Engineer: Which surface of thioredoxin does this nanobody cover?

Analyst: Mostly loops, bearing an acidic cluster and exposed hydrophobic side chains, along with a charged stretch of helix.

Engineer: The target sequence is: MKAKKLILVTSESHPSHKAFLKVTEDLSKELNIEKEIKIEDYSFLTDYGEKDDFGMPFLPQLLIQTEDGKIIPVLTQMPFNQKLQPDPEKGKEEALNKIKNIT

The starting nanobody, numbered sequentially rather than by an antibody scheme, is: EVKLVESGGGLVQPGGSLRLSCAASGFSIRRQQLAWYRQTPGKQRDLVADITSGGSTNYGDSVKGRFTISRDNTKNTVYLQMNSLKPEDTAVYYCTAVRFMESPSSEYEVSWGQGTQVTVSS

This is the structural model for those sequences.
């Protein structure tokens, strides 16, 4: 089963937005699949996203759509480097590992 | 109140082992990156190990193969298993969490524990 499409649900005002965009772009290129960016689409995250401890949707989240139509979160928290700044390279590695375990 | 409390430090002989625990309260660790840092007097804090919410780990070069970071989200606790301890591991060990503040804040916050002393001495 292969990843067909990357779906990023995000907000331009979120401090992790740019790091999530970078992960999404880099994975789209590496996996040679299309990407879709959804802005503040909480309905989508209600249906398919990871929820917080109160059962509420949150953003940003990077999800994949598989060839059989399943939609699965693959990165929901941006990791931080040793200087405690967002680390999109580490985030890409985490998302890629999650994708490999699904497929 | 957001709080991180370290425990398990103490005096140990070279070659010994210790297990540090860090209990979090006031927030869930489930979605947070957690880490252990250490500091000797007069020096900057050094990363010992970190673990992402997804479980990916990273270690400082001097502790690779000897230390293991782990998390138990159901106990809201992060651990550091320290084996083959050396005198140069003597330091105060601090637990950290990197927390994204929920809306309306657009910033993250780093929370630190009070530290626990580890002393490796014959």
């Amino acid at each position: 089963m292969k990843a067909k499409k990357l779906i990023l649900v995000t907000s331009e005002s979120h401090p992790s937005h740019k790091a999530f965009l970078k992960v999404t772009e880099d994975l789209s290129k590496e996996l040679n699949i299309e990407k879709e960016i959804k802005i503040e689409d909480y309905s989508f995250l209600t249906d398919y996203g990871e929820k917080d401890d109160f059962g509420m949707p949150f953003l940003p989240q990077l999800l994949i759509q598989t060839e059989d139509g399943k939609i699965i979160p693959v990165l929901t928290q941006m990791p931080f480097n040793q200087k405690l700044q967002p680390d999109p390279e580490k985030g890409k590695e985490e998302a890629l590992n999650k994708i490999k375990n699904i497929t | 109140e957001v709080k991180l409390v370290e425990s398990g430090g103490g005096l140990v002989q070279p070659g010994g082992s210790l297990r540090l625990s860090c209990a979090a309260s006031g927030f869930s660790i489930r979605r947070q990156q957690l880490a252990w840092y250490r500091q000797t007097p007069g020096k900057q804090r050094d990363l010992v190990a970190d673990i992402t919410s997804g479980g990916s780990t990273n270690y400082g070069d001097s502790v690779k193969g000897r230390f293991t970071i782990s998390r138990d989200n159901t106990k809201n606790t992060v651990y550091l298993q320290m084996n083959s301890l050396k005198p140069e591991d003597t330091a105060v060990y601090y637990c950290t969490a990197v927390r994204f503040m929920e809306s309306p804040s657009s910033e993250y916050e780093v929370s630190w524990g009070q530290g626990t002393q580890v002393t490796v001495s014959s």

Analyst: Every structure and outcome here is computed, with nothing measured in a lab.

Engineer: The first round changes arginine 31 to asparagine in CDR1. The arginine rests against target Asp52, Phe58 and Gln77. Which version binds more strongly?

Analyst: The starting design is predicted to, and remains the current lead. The variant cannot be placed reliably, but asparagine may lack the reach and charge this acidic patch favors.

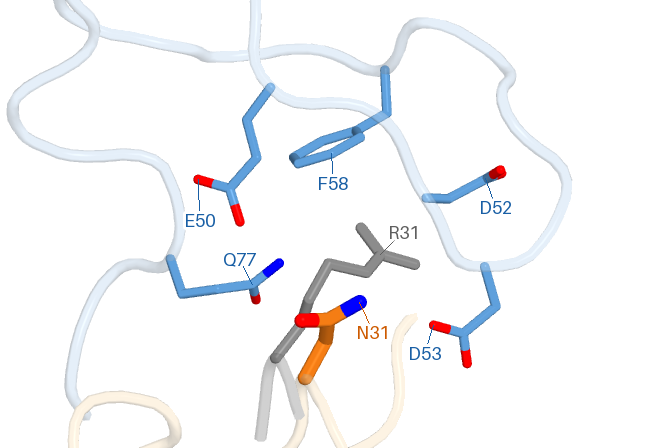
Arginine 31 (gray) to asparagine (orange), with target Glu50, Asp52, Asp53, Phe58 and Gln77 in blue. The close-ups each come from a single predicted structure, whose polar contacts are dashed; the discussion ignores those that don't recur across predictions.

Engineer: CDR1's Gln33 touches target Pro79 and Phe80, hydrogen bonding to the latter's backbone, while CDR2's Thr52 bonds to target Glu94. After glutamine 33 to glutamate and threonine 52 to lysine, how well does it bind?

Analyst: Less well than before, by prediction, and with no dependable pose. Either new charge could disturb a hydrogen bond, so neither substitution takes the blame alone.

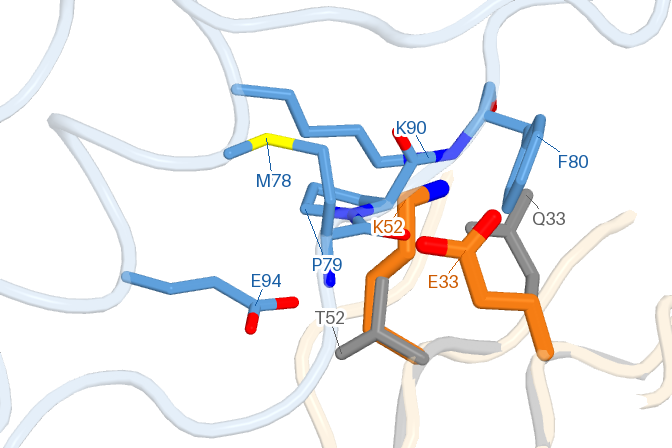
Glutamine 33 to glutamate and threonine 52 to lysine, overlaid on the earlier pose near target Pro79, Phe80 and Glu94.

Engineer: CDR3's Tyr108 lies against target Phe80 and bonds to the backbone of target Leu84. If we change tyrosine 108 to lysine, do we lose affinity?

Analyst: No, predicted affinity rises, making this the current lead. Lysine keeps both contacts. Binder Thr52 now reaches target Pro79, while binder Ser28 loses its bond to target Asp53. A flexible chain may fit here more easily than a ring.

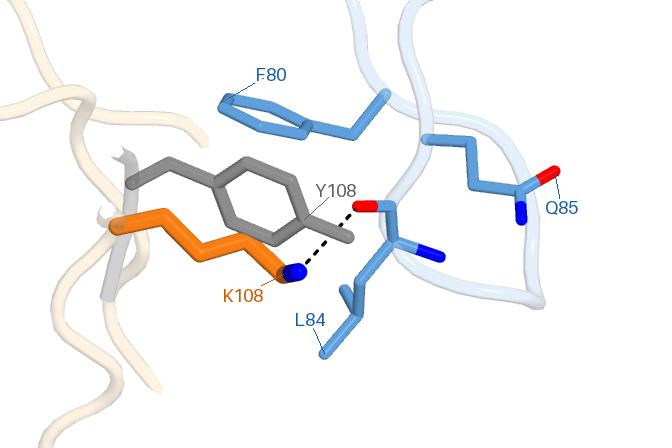
Tyrosine 108 to lysine, beside target Phe80, Leu84 and Gln85.

Engineer: CDR2's Ser53 touches target Gln77. Where does serine 53 to isoleucine land relative to the current lead?

Analyst: Below it in the predictions. No trustworthy pose emerges, though a branched, nonpolar side chain may be too bulky here.

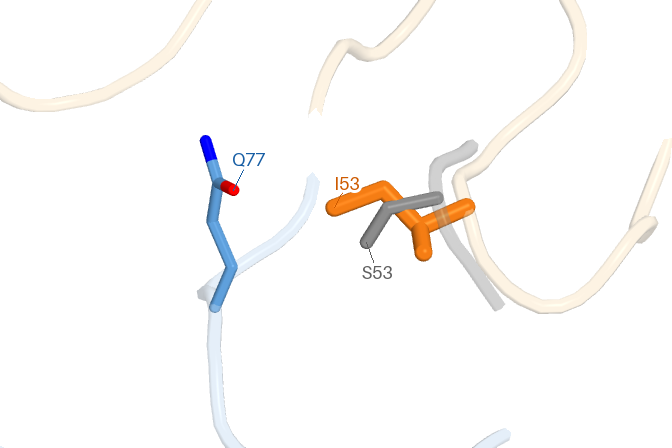
Serine 53 to isoleucine, beside target Gln77.

Engineer: Binder Arg31 still meets target Asp52, Phe58 and Gln77, and CDR2's Ser56 bonds to target Glu94. How does binding shift, if at all, with arginine 31 to glycine plus serine 56 to glycine?

Analyst: Modelled binding shifts sharply downward, and the pose is uncertain. Removing two contacting side chains may also loosen both loops, but their effects cannot be separated.

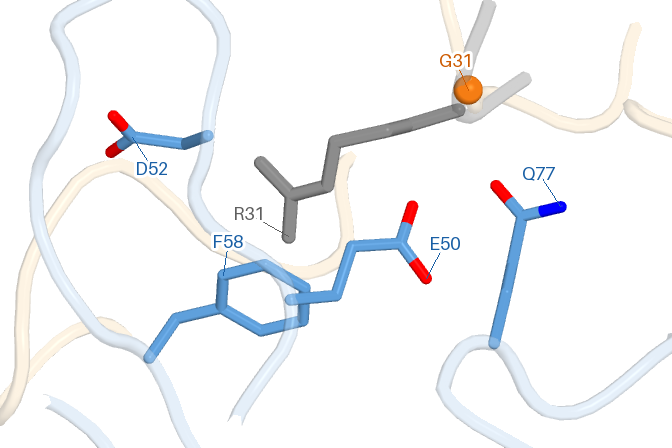
Arginine 31 to glycine, near target Asp52, Phe58 and Gln77.

Engineer: CDR3's Glu102 leans on target Phe58, close to the like-charged target Asp52. How does glutamate 102 to leucine rank against the current lead?

Analyst: The lead is predicted to bind more strongly, and the variant finds no convincing placement. Removing an apparent repulsion does not help, and the contacts do not say why.

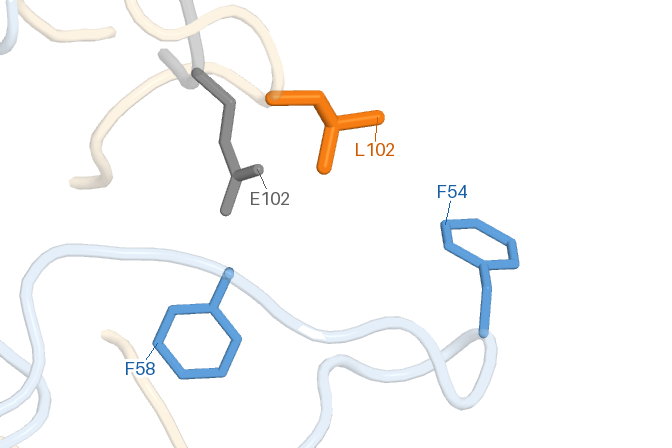
Glutamate 102 to leucine, near target Phe54 and Phe58.

Engineer: Binder Ser56 bonds to target Glu94, and CDR3's Met101 grazes target His14. After serine 56 to valine and methionine 101 to serine, how well does it bind?

Analyst: It is expected to bind better, so both carry forward. Valine sits against target Glu93 and Glu94, while the new serine makes no lasting contact. Valine may suit the carbon stems of those glutamates, though either substitution could be responsible.

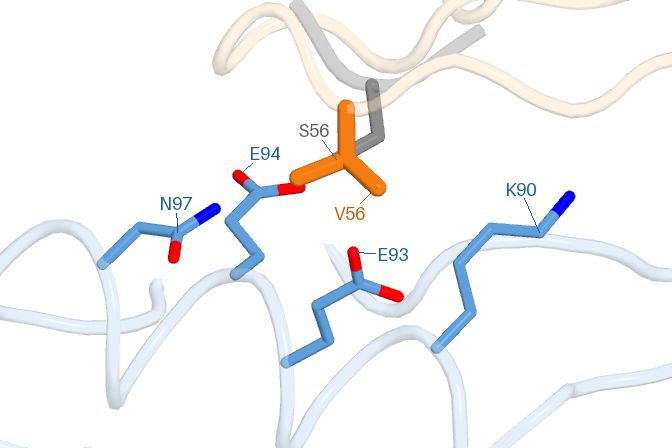
Serine 56 to valine, beside target Glu93 and Glu94.

Engineer: CDR3's Phe100 covers target His14, Pro15 and Ser16. Does phenylalanine 100 to isoleucine cost affinity?

Analyst: Yes, computed affinity falls. Isoleucine holds no consistent contact, suggesting that this patch needs the reach and flat face of a ring.

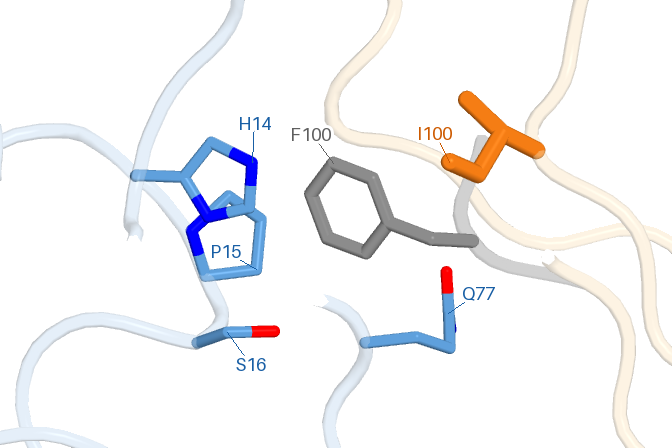
Phenylalanine 100 to isoleucine, near target His14, Pro15 and Ser16.

Engineer: CDR3's Ser106 just brushes target Pro15. Where does serine 106 to glycine land?

Analyst: Far above the current lead in the predictions, so it takes over. Glycine only skims target His14 and Pro15. However, binder Arg31 gains a salt bridge to target Asp53, and binder Phe100 reaches target Met78 and bonds through its backbone to target Gln77. Binder Arg31 and Lys108 give up packing against target Phe58 and Leu84, respectively. Glycine's backbone freedom probably lets CDR3 settle better.

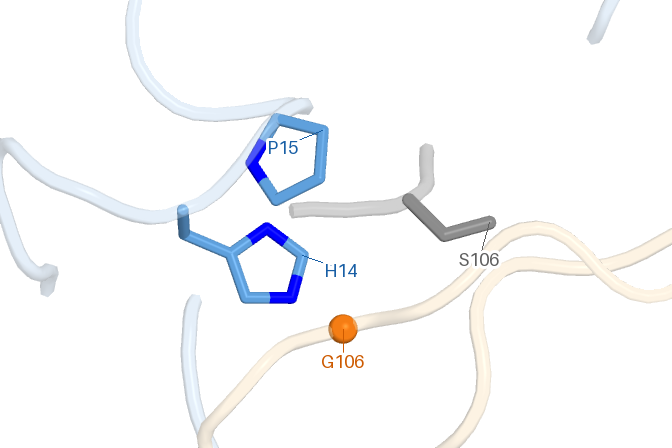
Serine 106 to glycine near target His14 and Pro15, with the old binder overlaid on the new pose.

Engineer: Binder Phe100 now touches target His14, Pro15, Ser16, Met78, Phe80 and Pro86, while binder Glu102 meets target Asp52 and Phe58. Does binding shift with phenylalanine 100 to tyrosine plus glutamate 102 to asparagine?

Analyst: Predicted binding shifts downward. Asparagine hydrogen bonds to target Asp52, but tyrosine loses target Met78, Pro86 and the Gln77 bond, and binder Arg31 loses its salt bridge. Those losses plausibly outweigh the new bond, whichever substitution causes them.

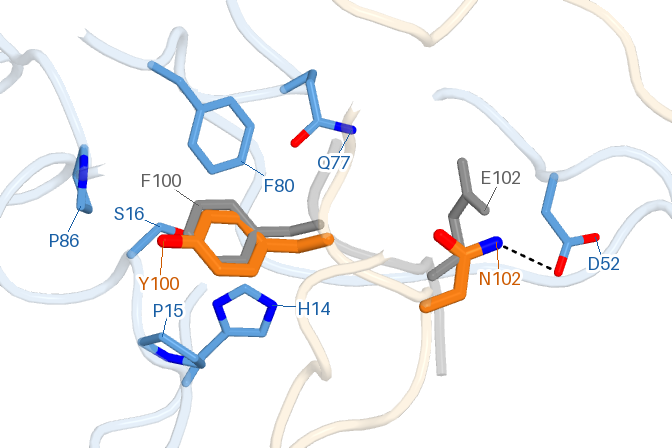
Phenylalanine 100 to tyrosine and glutamate 102 to asparagine, near target His14, Asp52 and Phe80.

Engineer: The backbone of CDR2's Gly54 bonds to target Glu94, and CDR3's Ser105 grazes target Pro15. How does glycine 54 to phenylalanine with serine 105 to lysine rank?

Analyst: The current lead is modelled as stronger. Phenylalanine touches target Glu94 without the bond, lysine still only grazes, and binder Arg31 and Val56 lose target Gln77 and Glu93, respectively. The ring may distort CDR2, although lysine could contribute too.

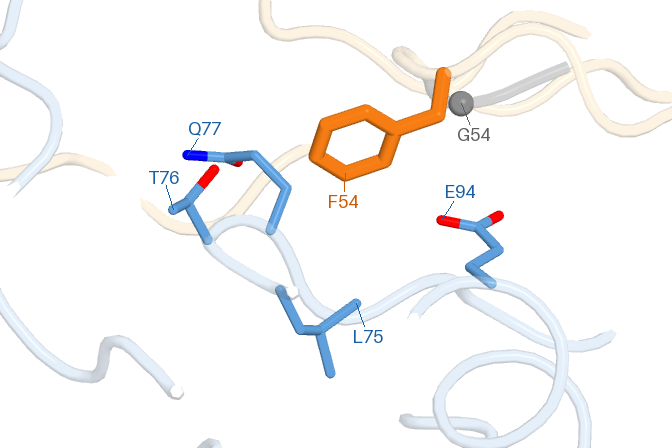
Glycine 54 to phenylalanine, near target Thr76, Gln77 and Glu94.

Engineer: Changing glutamate 102 to glycine removes the side chain lying against target Asp52 and Phe58. How well does that bind?

Analyst: Probably less well, the predictions say. Glycine makes a backbone bond to target Leu59, and nearby binder residues bond to target His14 and Ser11. But binder Val98 loses target Leu84, and binder Phe100 loses target Met78. The loop seems to trade away useful hydrophobic packing.

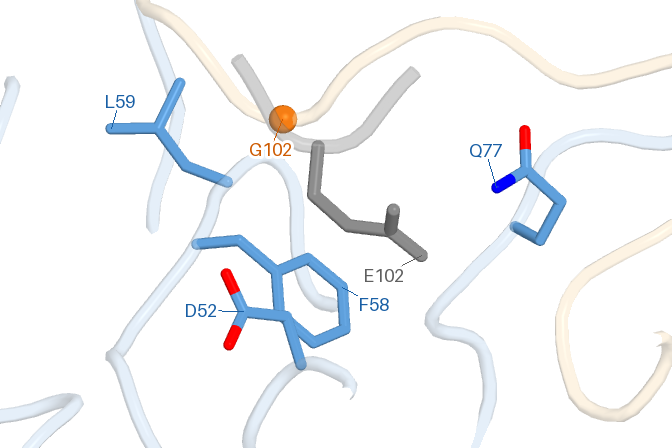
Glutamate 102 to glycine, near target Asp52, Phe58 and Leu59.

Engineer: Binder Phe100 spans the patch from target His14 to Met78 and Phe80. If we change phenylalanine 100 to tryptophan, do we lose affinity?

Analyst: No, predicted affinity is about the same, and phenylalanine stays. Tryptophan keeps most contacts, losing target His14 but bonding to the backbone of target Met78. The patch apparently accommodates a larger ring without rewarding it.

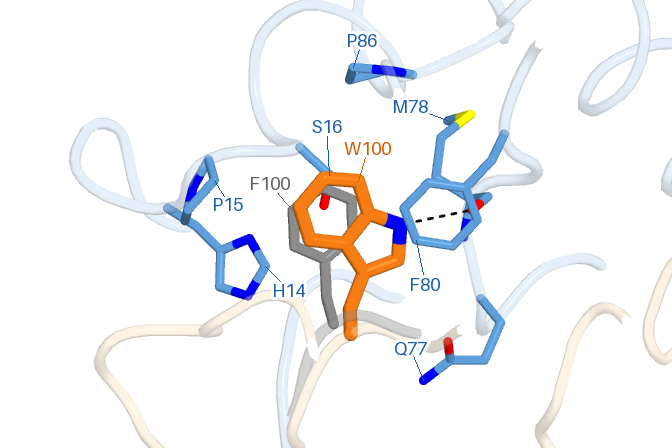
Phenylalanine 100 to tryptophan, among target Pro15, Met78, Phe80 and Pro86.

Engineer: Binder Ser53 now bonds to target Glu94, and CDR3's Val110 touches target Leu84. Where does serine 53 to arginine with valine 110 to methionine land?

Analyst: Far below the current lead, as computed. Arginine forms a salt bridge to target Glu50 and bonds to target Thr76, while methionine keeps valine's contact. Among other shifts, binder Arg30 loses its bridge to target Asp53, and framework Tyr37 its bond to target Gln82. Crowding at binder position 53 would fit the isoleucine result too, but methionine's share is unknown.

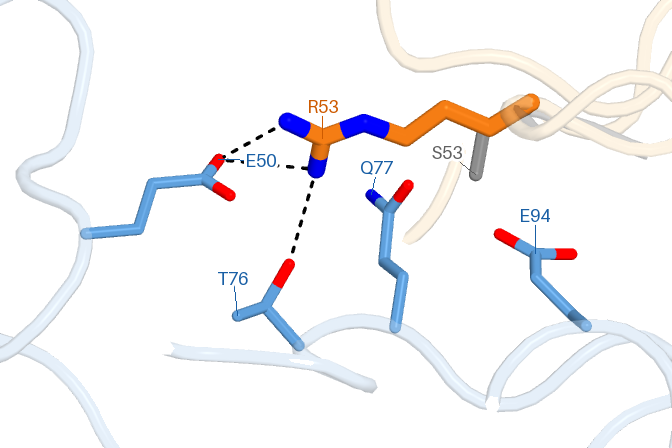
Serine 53 to arginine, near target Glu50, Thr76 and Glu94.

Engineer: Take phenylalanine 100 to tyrosine, on the target's Pro15 and Phe80 patch, with glutamate 102 to leucine, against its Asp52 and Phe58. How does binding shift, if at all?

Analyst: Downward, by prediction. Leucine keeps both neighbors, and tyrosine bonds to the backbone of target Met78 but loses target Pro86 and the Gln77 bond. Leucine alone is unfavorable in an earlier round, so tyrosine need not be the cause.

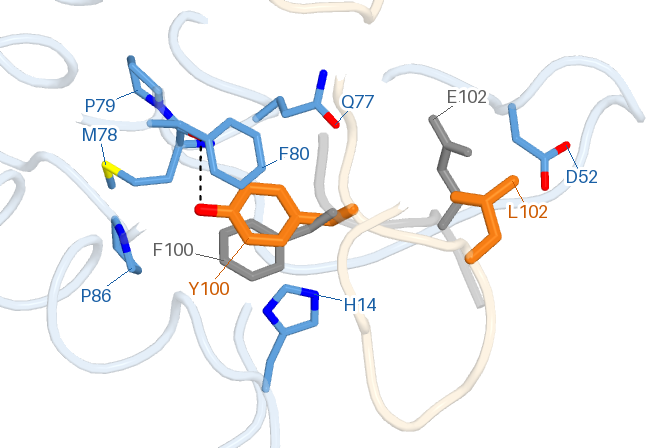
Phenylalanine 100 to tyrosine and glutamate 102 to leucine, near target Asp52, Met78 and Phe80.

Engineer: Binder Lys108 touches target Phe80 and bonds to the backbone of target Leu84. How does changing lysine 108 to tyrosine, its starting residue, rank?

Analyst: The current lead is predicted to bind far more strongly. Tyrosine touches both residues but lacks the bond. Binder Arg31 loses its salt bridge, and binder Tyr37 and Phe100 lose hydrogen bonds, suggesting that the ring unsettles the wider interface.

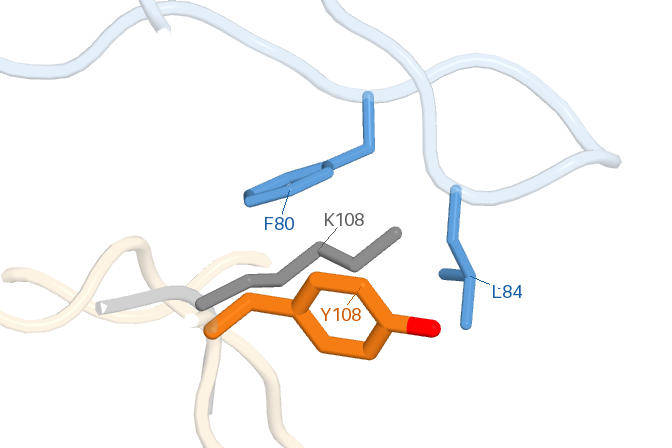
Lysine 108 to tyrosine, beside target Phe80 and Leu84.

Engineer: CDR1's Gln32 has no persistent contact with the target. After glutamine 32 to phenylalanine, how well does it bind?

Analyst: It is expected to bind better and becomes the current lead. Phenylalanine makes no lasting contact either, but binder Arg99 and Glu102 engage target Gln77 as binder Arg31 releases it. The effect may be indirect, through the shape of the loops.

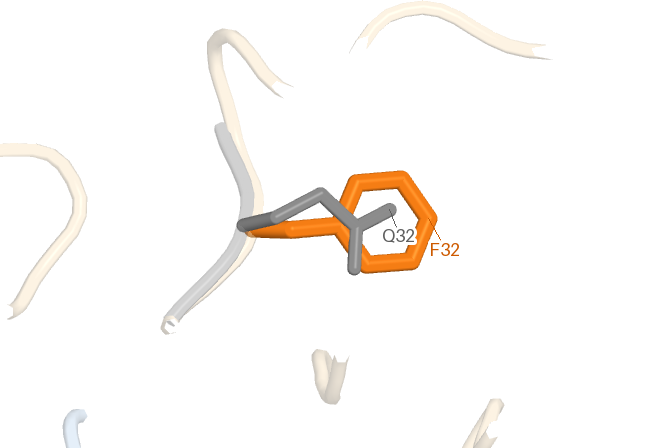
Glutamine 32 to phenylalanine, with no target residue near enough to draw.

Engineer: CDR3's Arg99 rests against target Gln77. If we change arginine 99 to tyrosine, do we lose affinity?

Analyst: Yes, predicted affinity falls steeply. Tyrosine merely brushes target Gln77 and Phe80, binder Glu102 loses its bond to target Gln77, and binder Val98 loses target Leu84. Arginine's long, flexible chain may help organize CDR3.

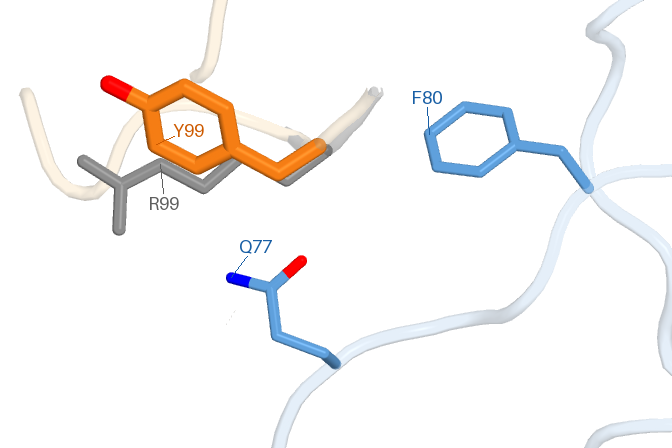
Arginine 99 to tyrosine, near target Gln77 and Phe80.

Engineer: Which design is best overall?

Analyst: The one carrying Phe32, Val56, Ser101, Gly106 and Lys108. It is predicted to bind far better than the start, with a confidently modelled interface: EVKLVESGGGLVQPGGSLRLSCAASGFSIRRFQLAWYRQTPGKQRDLVADITSGGVTNYGDSVKGRFTISRDNTKNTVYLQMNSLKPEDTAVYYCTAVRFSESPSGEKEVSWGQGTQVTVSS

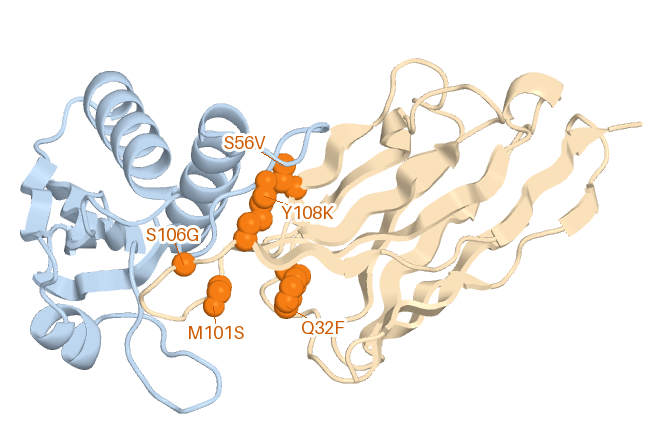
The final complex, with the target pale blue, the binder pale orange and side chains that differ from the start as orange spheres.

Engineer: What does this target want from a binder?

Analyst: The predictions favor a hydrophobic center, with phenylalanine or tryptophan at binder position 100 across target Pro15, Met78 and Phe80, and binder Val98, Lys108 and Val110 around target Phe80 and Leu84. Binder Gln33, Tyr37 and Lys108 add hydrogen bonds to the target's backbone.

Around that center, binder Arg30, Arg31 and Asp50 pair with the opposite charges of target Glu50, Asp53 and Lys90, respectively. Binder Arg99 and Glu102 hold target Gln77, and compact residues at binder positions 52, 54 and 56 meet target Glu94. Binder Gly106 and Phe32 appear to help indirectly.

The predictions disfavor shortening binder Arg31, enlarging its Ser53, replacing its Glu102, or giving it isoleucine at 100 or tyrosine at 99 or 108. They also argue against gaining a new bond at the expense of the surrounding contacts.